Point mutations in a minibinder against proteasome assembly chaperone 3

The target is proteasome assembly chaperone 3 from Euthyneura.

Target sequence: MAAPSDSSSRRSIVPYKQAADEVLGHHTEVVVNKFEDHLFVIVTQYMKIGTVVEVRRELISDEVQGDIPEFSTKVLLGKDEPITHVVAKKIVTEINPPIPVILTLALKDTSLETAEAVIRLIKLCL

Starting binder sequence: SLSDEEIEEIIKKYDVNPELAEKIMKSPKLKEKVGQLDDVAESGDLEAKQEWLQEFFQILKEVNQ

Modelled complex:
Amino acid sequence: MAAPSDSSSRRSIVPYKQAADEVLGHHTEVVVNKFEDHLFVIVTQYMKIGTVVEVRRELISDEVQGDIPEFSTKVLLGKDEPITHVVAKKIVTEINPPIPVILTLALKDTSLETAEAVIRLIKLCL
Amino acid sequence: SLSDEEIEEIIKKYDVNPELAEKIMKSPKLKEKVGQLDDVAESGDLEAKQEWLQEFFQILKEVNQ
Repeated sequence: MAAPSDSSSRRSIVPYKQAADEVLGHHTEVVVNKFEDHLFVIVTQYMKIGTVVEVRRELISDEVQGDIPEFSTKVLLGKDEPITHVVAKKIVTEINPPIPVILTLALKDTSLETAEAVIRLIKLCL
Repeated sequence: SLSDEEIEEIIKKYDVNPELAEKIMKSPKLKEKVGQLDDVAESGDLEAKQEWLQEFFQILKEVNQ
């Protein structure tokens, strides 16, 4: 007889990975879930949903240089502030994934040091 | 079930992107998920937030077909 609980205990078809650390005095958690067509990344320093950003790699046509790769960002939920785009682009550029990212950011601190620590946590979950 | 007015209040509360808001208002399935946002955002359970995101974007992909 097989174990009867496996159908009732399953959560997601695609498993996720998580990591946590203290970053500049803030408990920081990262969760990464890989789908075939998207990467879902949750980054949180407190118990709120934060800002949800869609990040895609695009080729930008330039008359002089031709097609130039660049990440574009779109805020889907939360305030659309310039710093949000800067932080999201920094994170995803360093991860350099081959698929689009849905990134949730609930940060108390948006410093470069925090972004670098977050990148390291995300890489542990890749 | 929440009314359209209640869903619109949640859309404003969470600063939902206007293009996405239009899609939500045209989809009963997306409205149902948006109606869960207060509960999900207030939960202390990171797994619940992850599940909500996955489900929301799965429905969004279906709607974009």

All structures and binding outcomes here are predictions drawn from a modeled interface, not measurements.

Trial 1. The mutation D to N at position 15 is predicted to be neutral. This binder loop residue lies against target G78 and K79 and forms a backbone-to-backbone hydrogen bond with G78. Asparagine keeps these contacts, suggesting that the negative charge adds little despite the nearby lysine. The starting design remains the parent sequence.

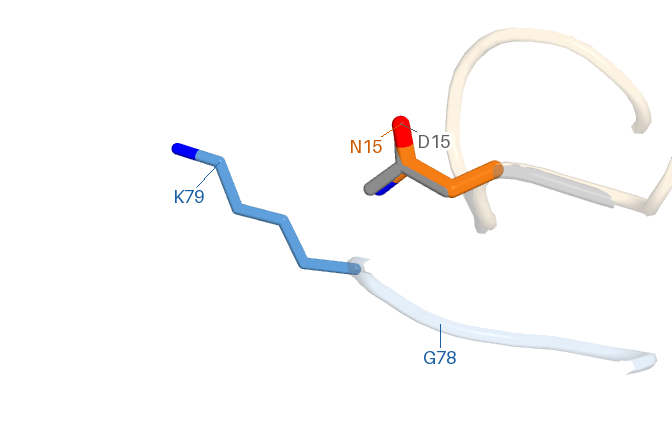
D to N at position 15, with the old side chain in gray, the new one in orange and target G78 and K79 in blue. Throughout, dashed lines are the polar contacts of just the one model drawn; the text goes by what most predictions agree on, which may be fewer bonds.

Trial 2. With D to Q at position 15, predicted binding is essentially unchanged. The longer amide preserves the same contacts, while binder E47 gains one with target R10. A main-chain hydrogen bond needs no particular side chain, which may explain the tolerance. D15 stays.

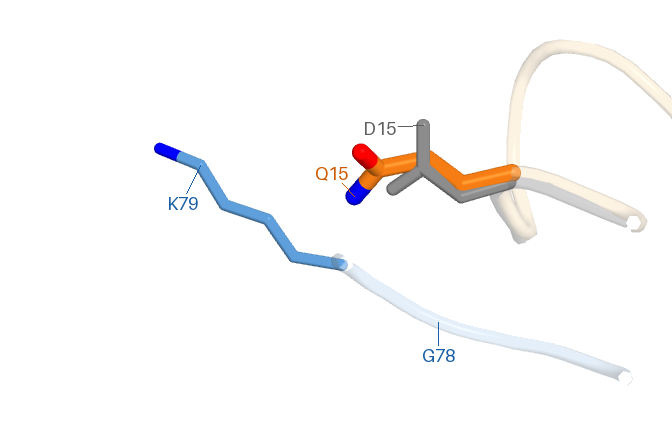
D to Q at position 15, beside target G78 and K79.

Trial 3. Changing L to Y at position 20 is predicted to be deleterious. Leucine, in the binder's second helix, rests against target L76. Tyrosine keeps that contact and also touches and hydrogen bonds to target K74, so the contacts alone do not explain the loss. Its rigid ring may fit less well than leucine. The mutation is discarded.

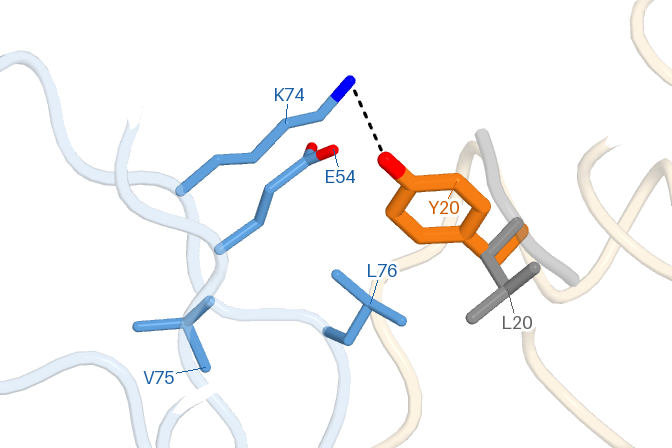
L to Y at position 20, near target K74, V75 and L76.

Trial 4. The mutation Q to W at position 50 scores about level with the parent sequence. From the binder's fourth helix, glutamine meets target strand residues Y16, V31 and I42, and tryptophan adds N33. Elsewhere, binder K49 gains target M47, binder L53 trades target I42 for I49, and binder A41 loses target I49. The large ring seems to redistribute packing without improving it, and Q50 is retained.

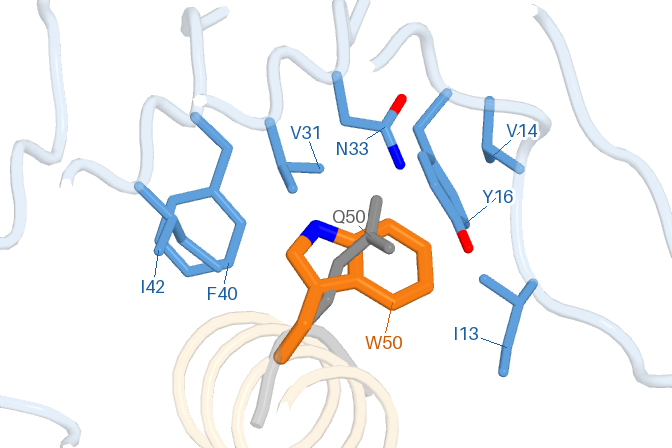
Q to W at position 50, among target Y16, V31, N33 and I42.

Trial 5. Replacing K with M at position 49 gives a predicted gain. Lysine, in the fourth helix, lies against target K48, bringing like charges together. Methionine keeps that contact and extends to M47 and I49 in the same target loop. Removing the repulsion and adding nonpolar contact probably outweigh the lost contacts of binder A41 with target I49 and binder L46 with target T44. The M49 variant becomes the parent sequence.

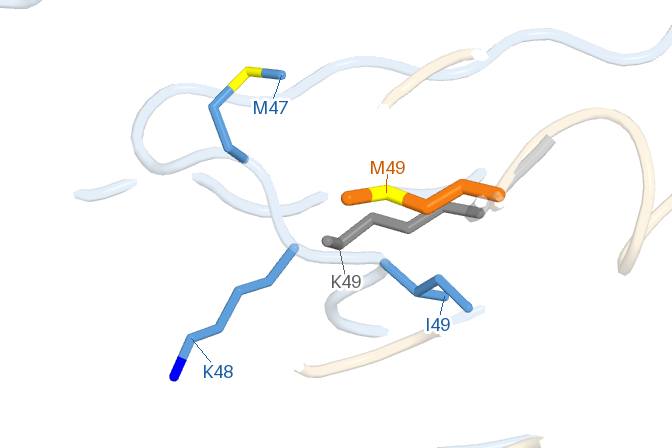
K to M at position 49, beside target M47, K48 and I49.

Trial 6. For V to G at position 16, predicted binding is much weaker. Valine, in the binder loop, sits against target L77, whereas glycine only grazes target G78 and D80. Neighboring binder D15 loses its hydrogen bond to G78 and its packing with G78 and K79. New contacts from binder Y14, A41 and W52 do not compensate. Glycine removes a hydrophobic side chain and frees the backbone, which probably unsettles the loop. V16 stays.

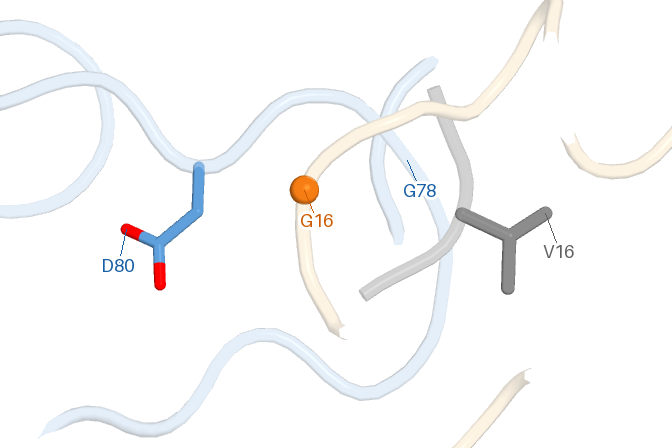
V to G at position 16, with the old binder laid onto the new pose near target G78 and D80.

Trial 7. The change F to Y at position 57 makes little predicted difference. Phenylalanine, in the fourth helix, occupies a hydrophobic patch of target F40, V52, L76 and I102. Tyrosine keeps F40 and I102 but leaves V52 and L76, forming hydrogen bonds with target H38, E54 and R56. Binder L53 also loses target I42 and T104. The polar gains appear roughly to balance the lost packing, and F57 is kept.

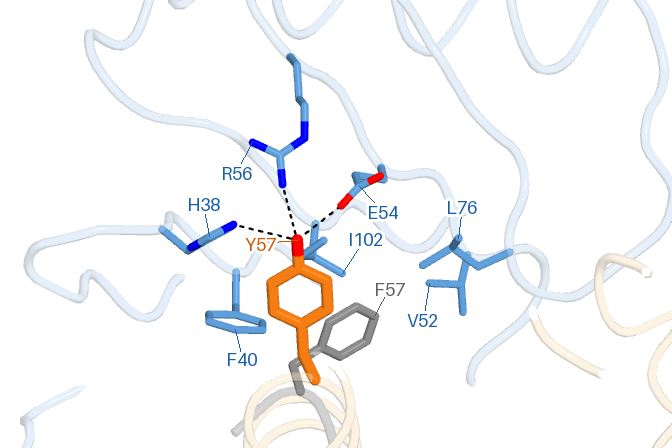
F to Y at position 57, among target H38, F40, V52, E54, R56, L76 and I102.

Trial 8. The mutation D to N at position 15, now in the M49 background, is again predicted to be neutral. The backbone hydrogen bond to target G78 and the contacts with G78 and K79 persist, reinforcing the view that charge matters little here. The parent sequence is unchanged.

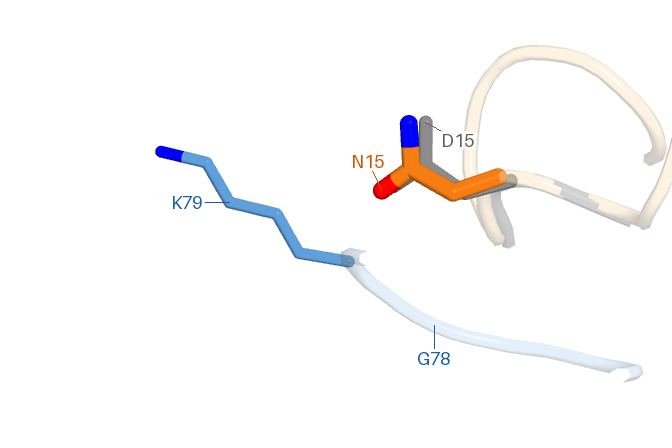
D to N at position 15 in the M49 background, beside target G78 and K79.

Trial 9. Substituting A for L at position 53 causes a large predicted loss. Leucine projects from the fourth helix onto target strand residues F40, I42 and T104. Alanine reaches only F40, and its methyl group probably leaves a gap over this largely nonpolar surface. The mutation is dropped.

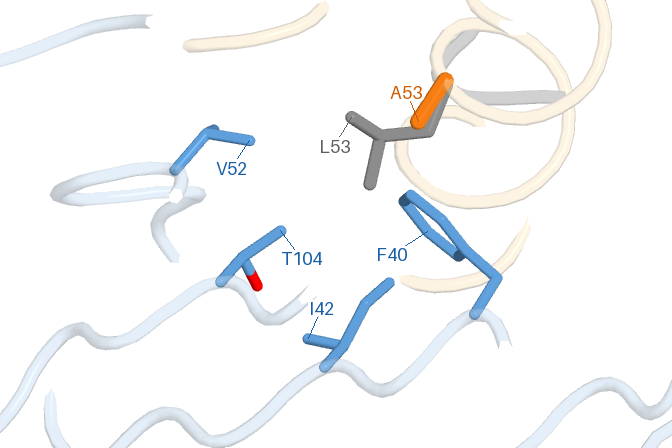
L to A at position 53, facing target F40, I42, V52 and T104.

Trial 10. With L to R at position 53, the design is far inferior by the score. Arginine keeps contact with target F40, I42 and T104, reaches target I49 and hydrogen bonds to its backbone. A likely cost is stripping water from a charged group in hydrophobic surroundings. Taken with the alanine result, this suggests that the site needs both bulk and nonpolar character. L53 stays.

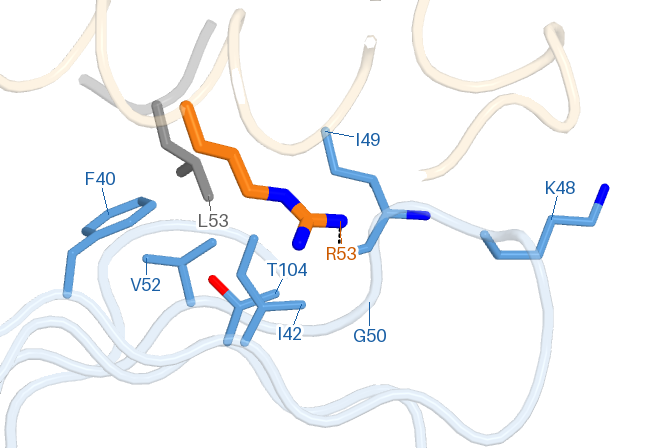
L to R at position 53, among target F40, I42, I49 and T104.

Trial 11. Changing E to Y at position 47 yields neither a predicted gain nor a loss. Glutamate, in the fourth helix, forms a salt bridge with target R10. Tyrosine instead lies against target Y16 and hydrogen bonds to it. Binder L53 gains target I49, but binder M49 loses target M47, binder Q50 loses target V31, and binder Q54 loses its hydrogen bond to target N33. The exchange seems even, and E47 remains.

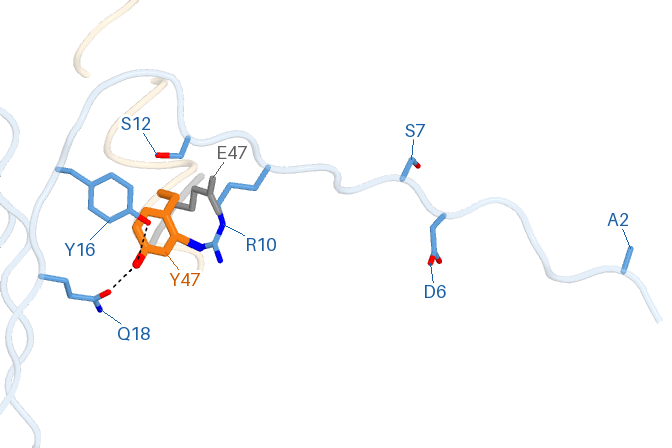
E to Y at position 47, near target R10 and Y16.

Trial 12. The mutation A to N at position 41 is predicted to be beneficial. Alanine, in the binder's third helix, makes only glancing contact with target K48. Asparagine settles against K48 and hydrogen bonds to the backbone of target I49, which binder W52 now also touches. The amide seems well placed to secure the loop already engaged by binder M49. N41 joins M49 in the parent sequence.

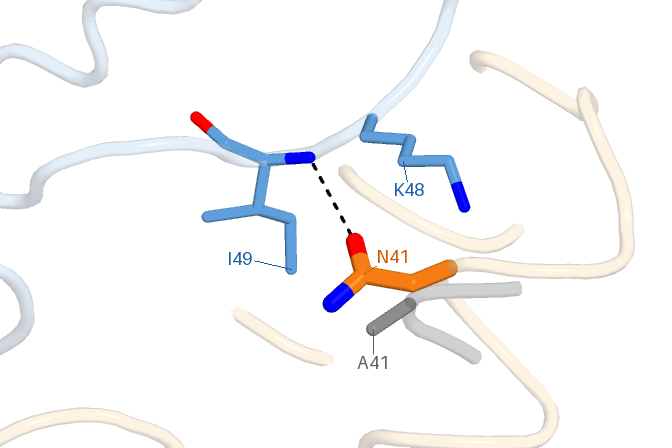
A to N at position 41, beside target K48 and I49.

Trial 13. For Q to D at position 50, predicted binding holds steady. Glutamine in this parent sequence touches target Y16, V31 and I42 and hydrogen bonds to target N33. The shorter aspartate keeps Y16 and the hydrogen bond but loses V31 and I42, suggesting that those contacts contribute little from this position. The mutation is not adopted.

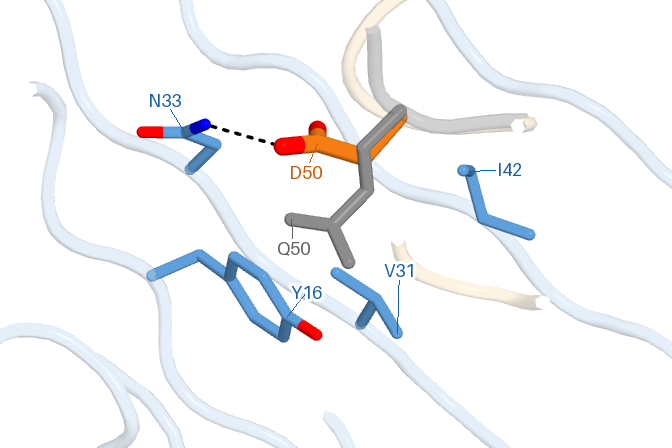
Q to D at position 50, near target Y16, V31, N33 and I42.

Trial 14. Replacing Y with W at position 14 is neutral by the score. This residue in the binder's first helix hydrogen bonds to target G78 through its backbone, which either aromatic residue can do. Binder W52 shifts from target I49 to L77, and binder D15 loses its own hydrogen bond to G78. That loss alone is therefore unlikely to explain trial 6. Y14 is retained.

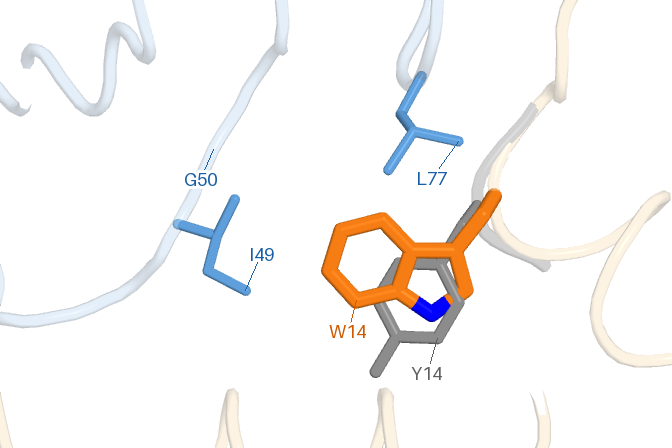
Y to W at position 14, near target I49, G50 and L77.

Trial 15. The change E to H at position 51 has no clear effect on predicted binding. Glutamate, in the fourth helix, has no consistent target partner. Histidine touches and hydrogen bonds to target R11, but a polar contact near the end of the target chain may be too exposed or mobile to help. E51 stays.

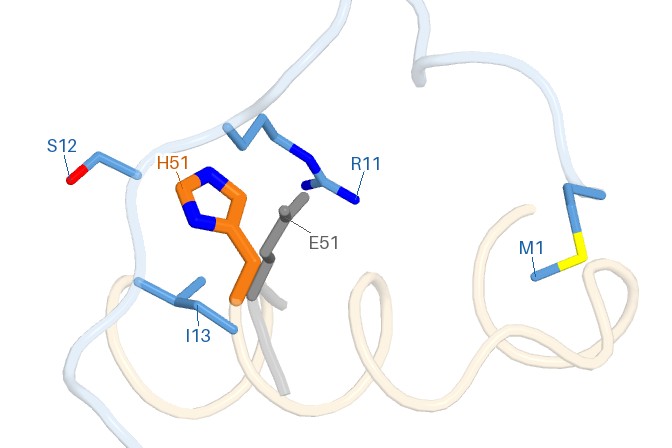
E to H at position 51, near target R11, S12 and I13.

Trial 16. The mutation Q to K at position 50 is predicted to be neutral. Lysine keeps only target Y16, giving up V31, I42 and the hydrogen bond to N33. Binder Q54 also loses its hydrogen bond to target N33. Since aromatic, acidic and basic replacements all fare about as well as glutamine, this position appears permissive. The parent sequence stands.

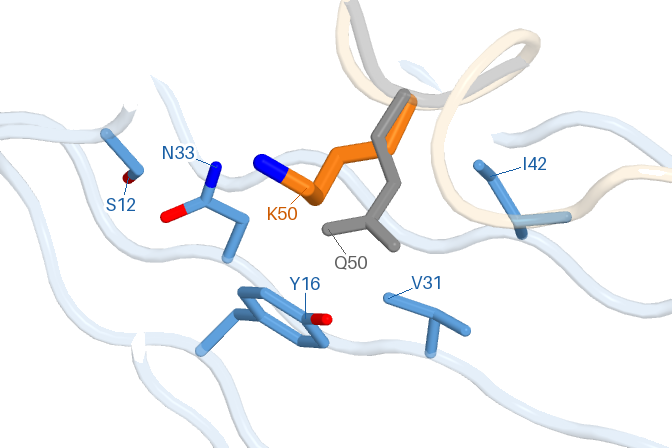
Q to K at position 50, near target Y16, V31, N33 and I42.

The best design carries K to M at position 49 and A to N at position 41. Its predicted binding is much stronger than that of the starting design, and its interface is modeled with confidence.

Final binder sequence: SLSDEEIEEIIKKYDVNPELAEKIMKSPKLKEKVGQLDDVNESGDLEAMQEWLQEFFQILKEVNQ

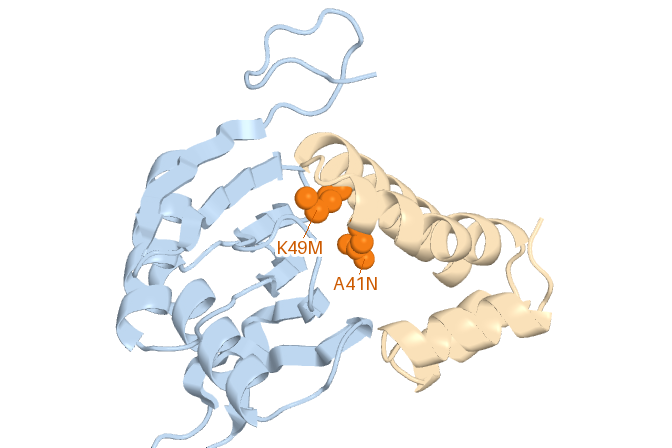
The final complex, with the target in pale blue, the binder in pale orange and the changed side chains, N41 and M49, as orange spheres.

The predictions favor a binder that covers the target's hydrophobic strand surface and grips the adjoining loop. Binder position 53 calls for a substantial nonpolar side chain such as leucine near target F40 and T104, while position 57 accepts phenylalanine or tyrosine against target F40 and I102. At the target's M47 to I49 loop, methionine is favored over lysine at binder position 49, and a backbone-binding asparagine over alanine at position 41.

Along target V75 to G78, the models favor backbone hydrogen bonds from binder positions 14, 15 and 17, with leucine at position 20 against target L76. Valine at binder position 16 is worth keeping, perhaps for loop shape, since its contact with target L77 is not evident in the final model. Binder positions 14, 15, 47, 50 and 51 tolerate the replacements tried. The choices to avoid, by these predictions, are glycine at 16, tyrosine at 20, and alanine or arginine at 53, and an added hydrogen bond is no guarantee of a predicted gain.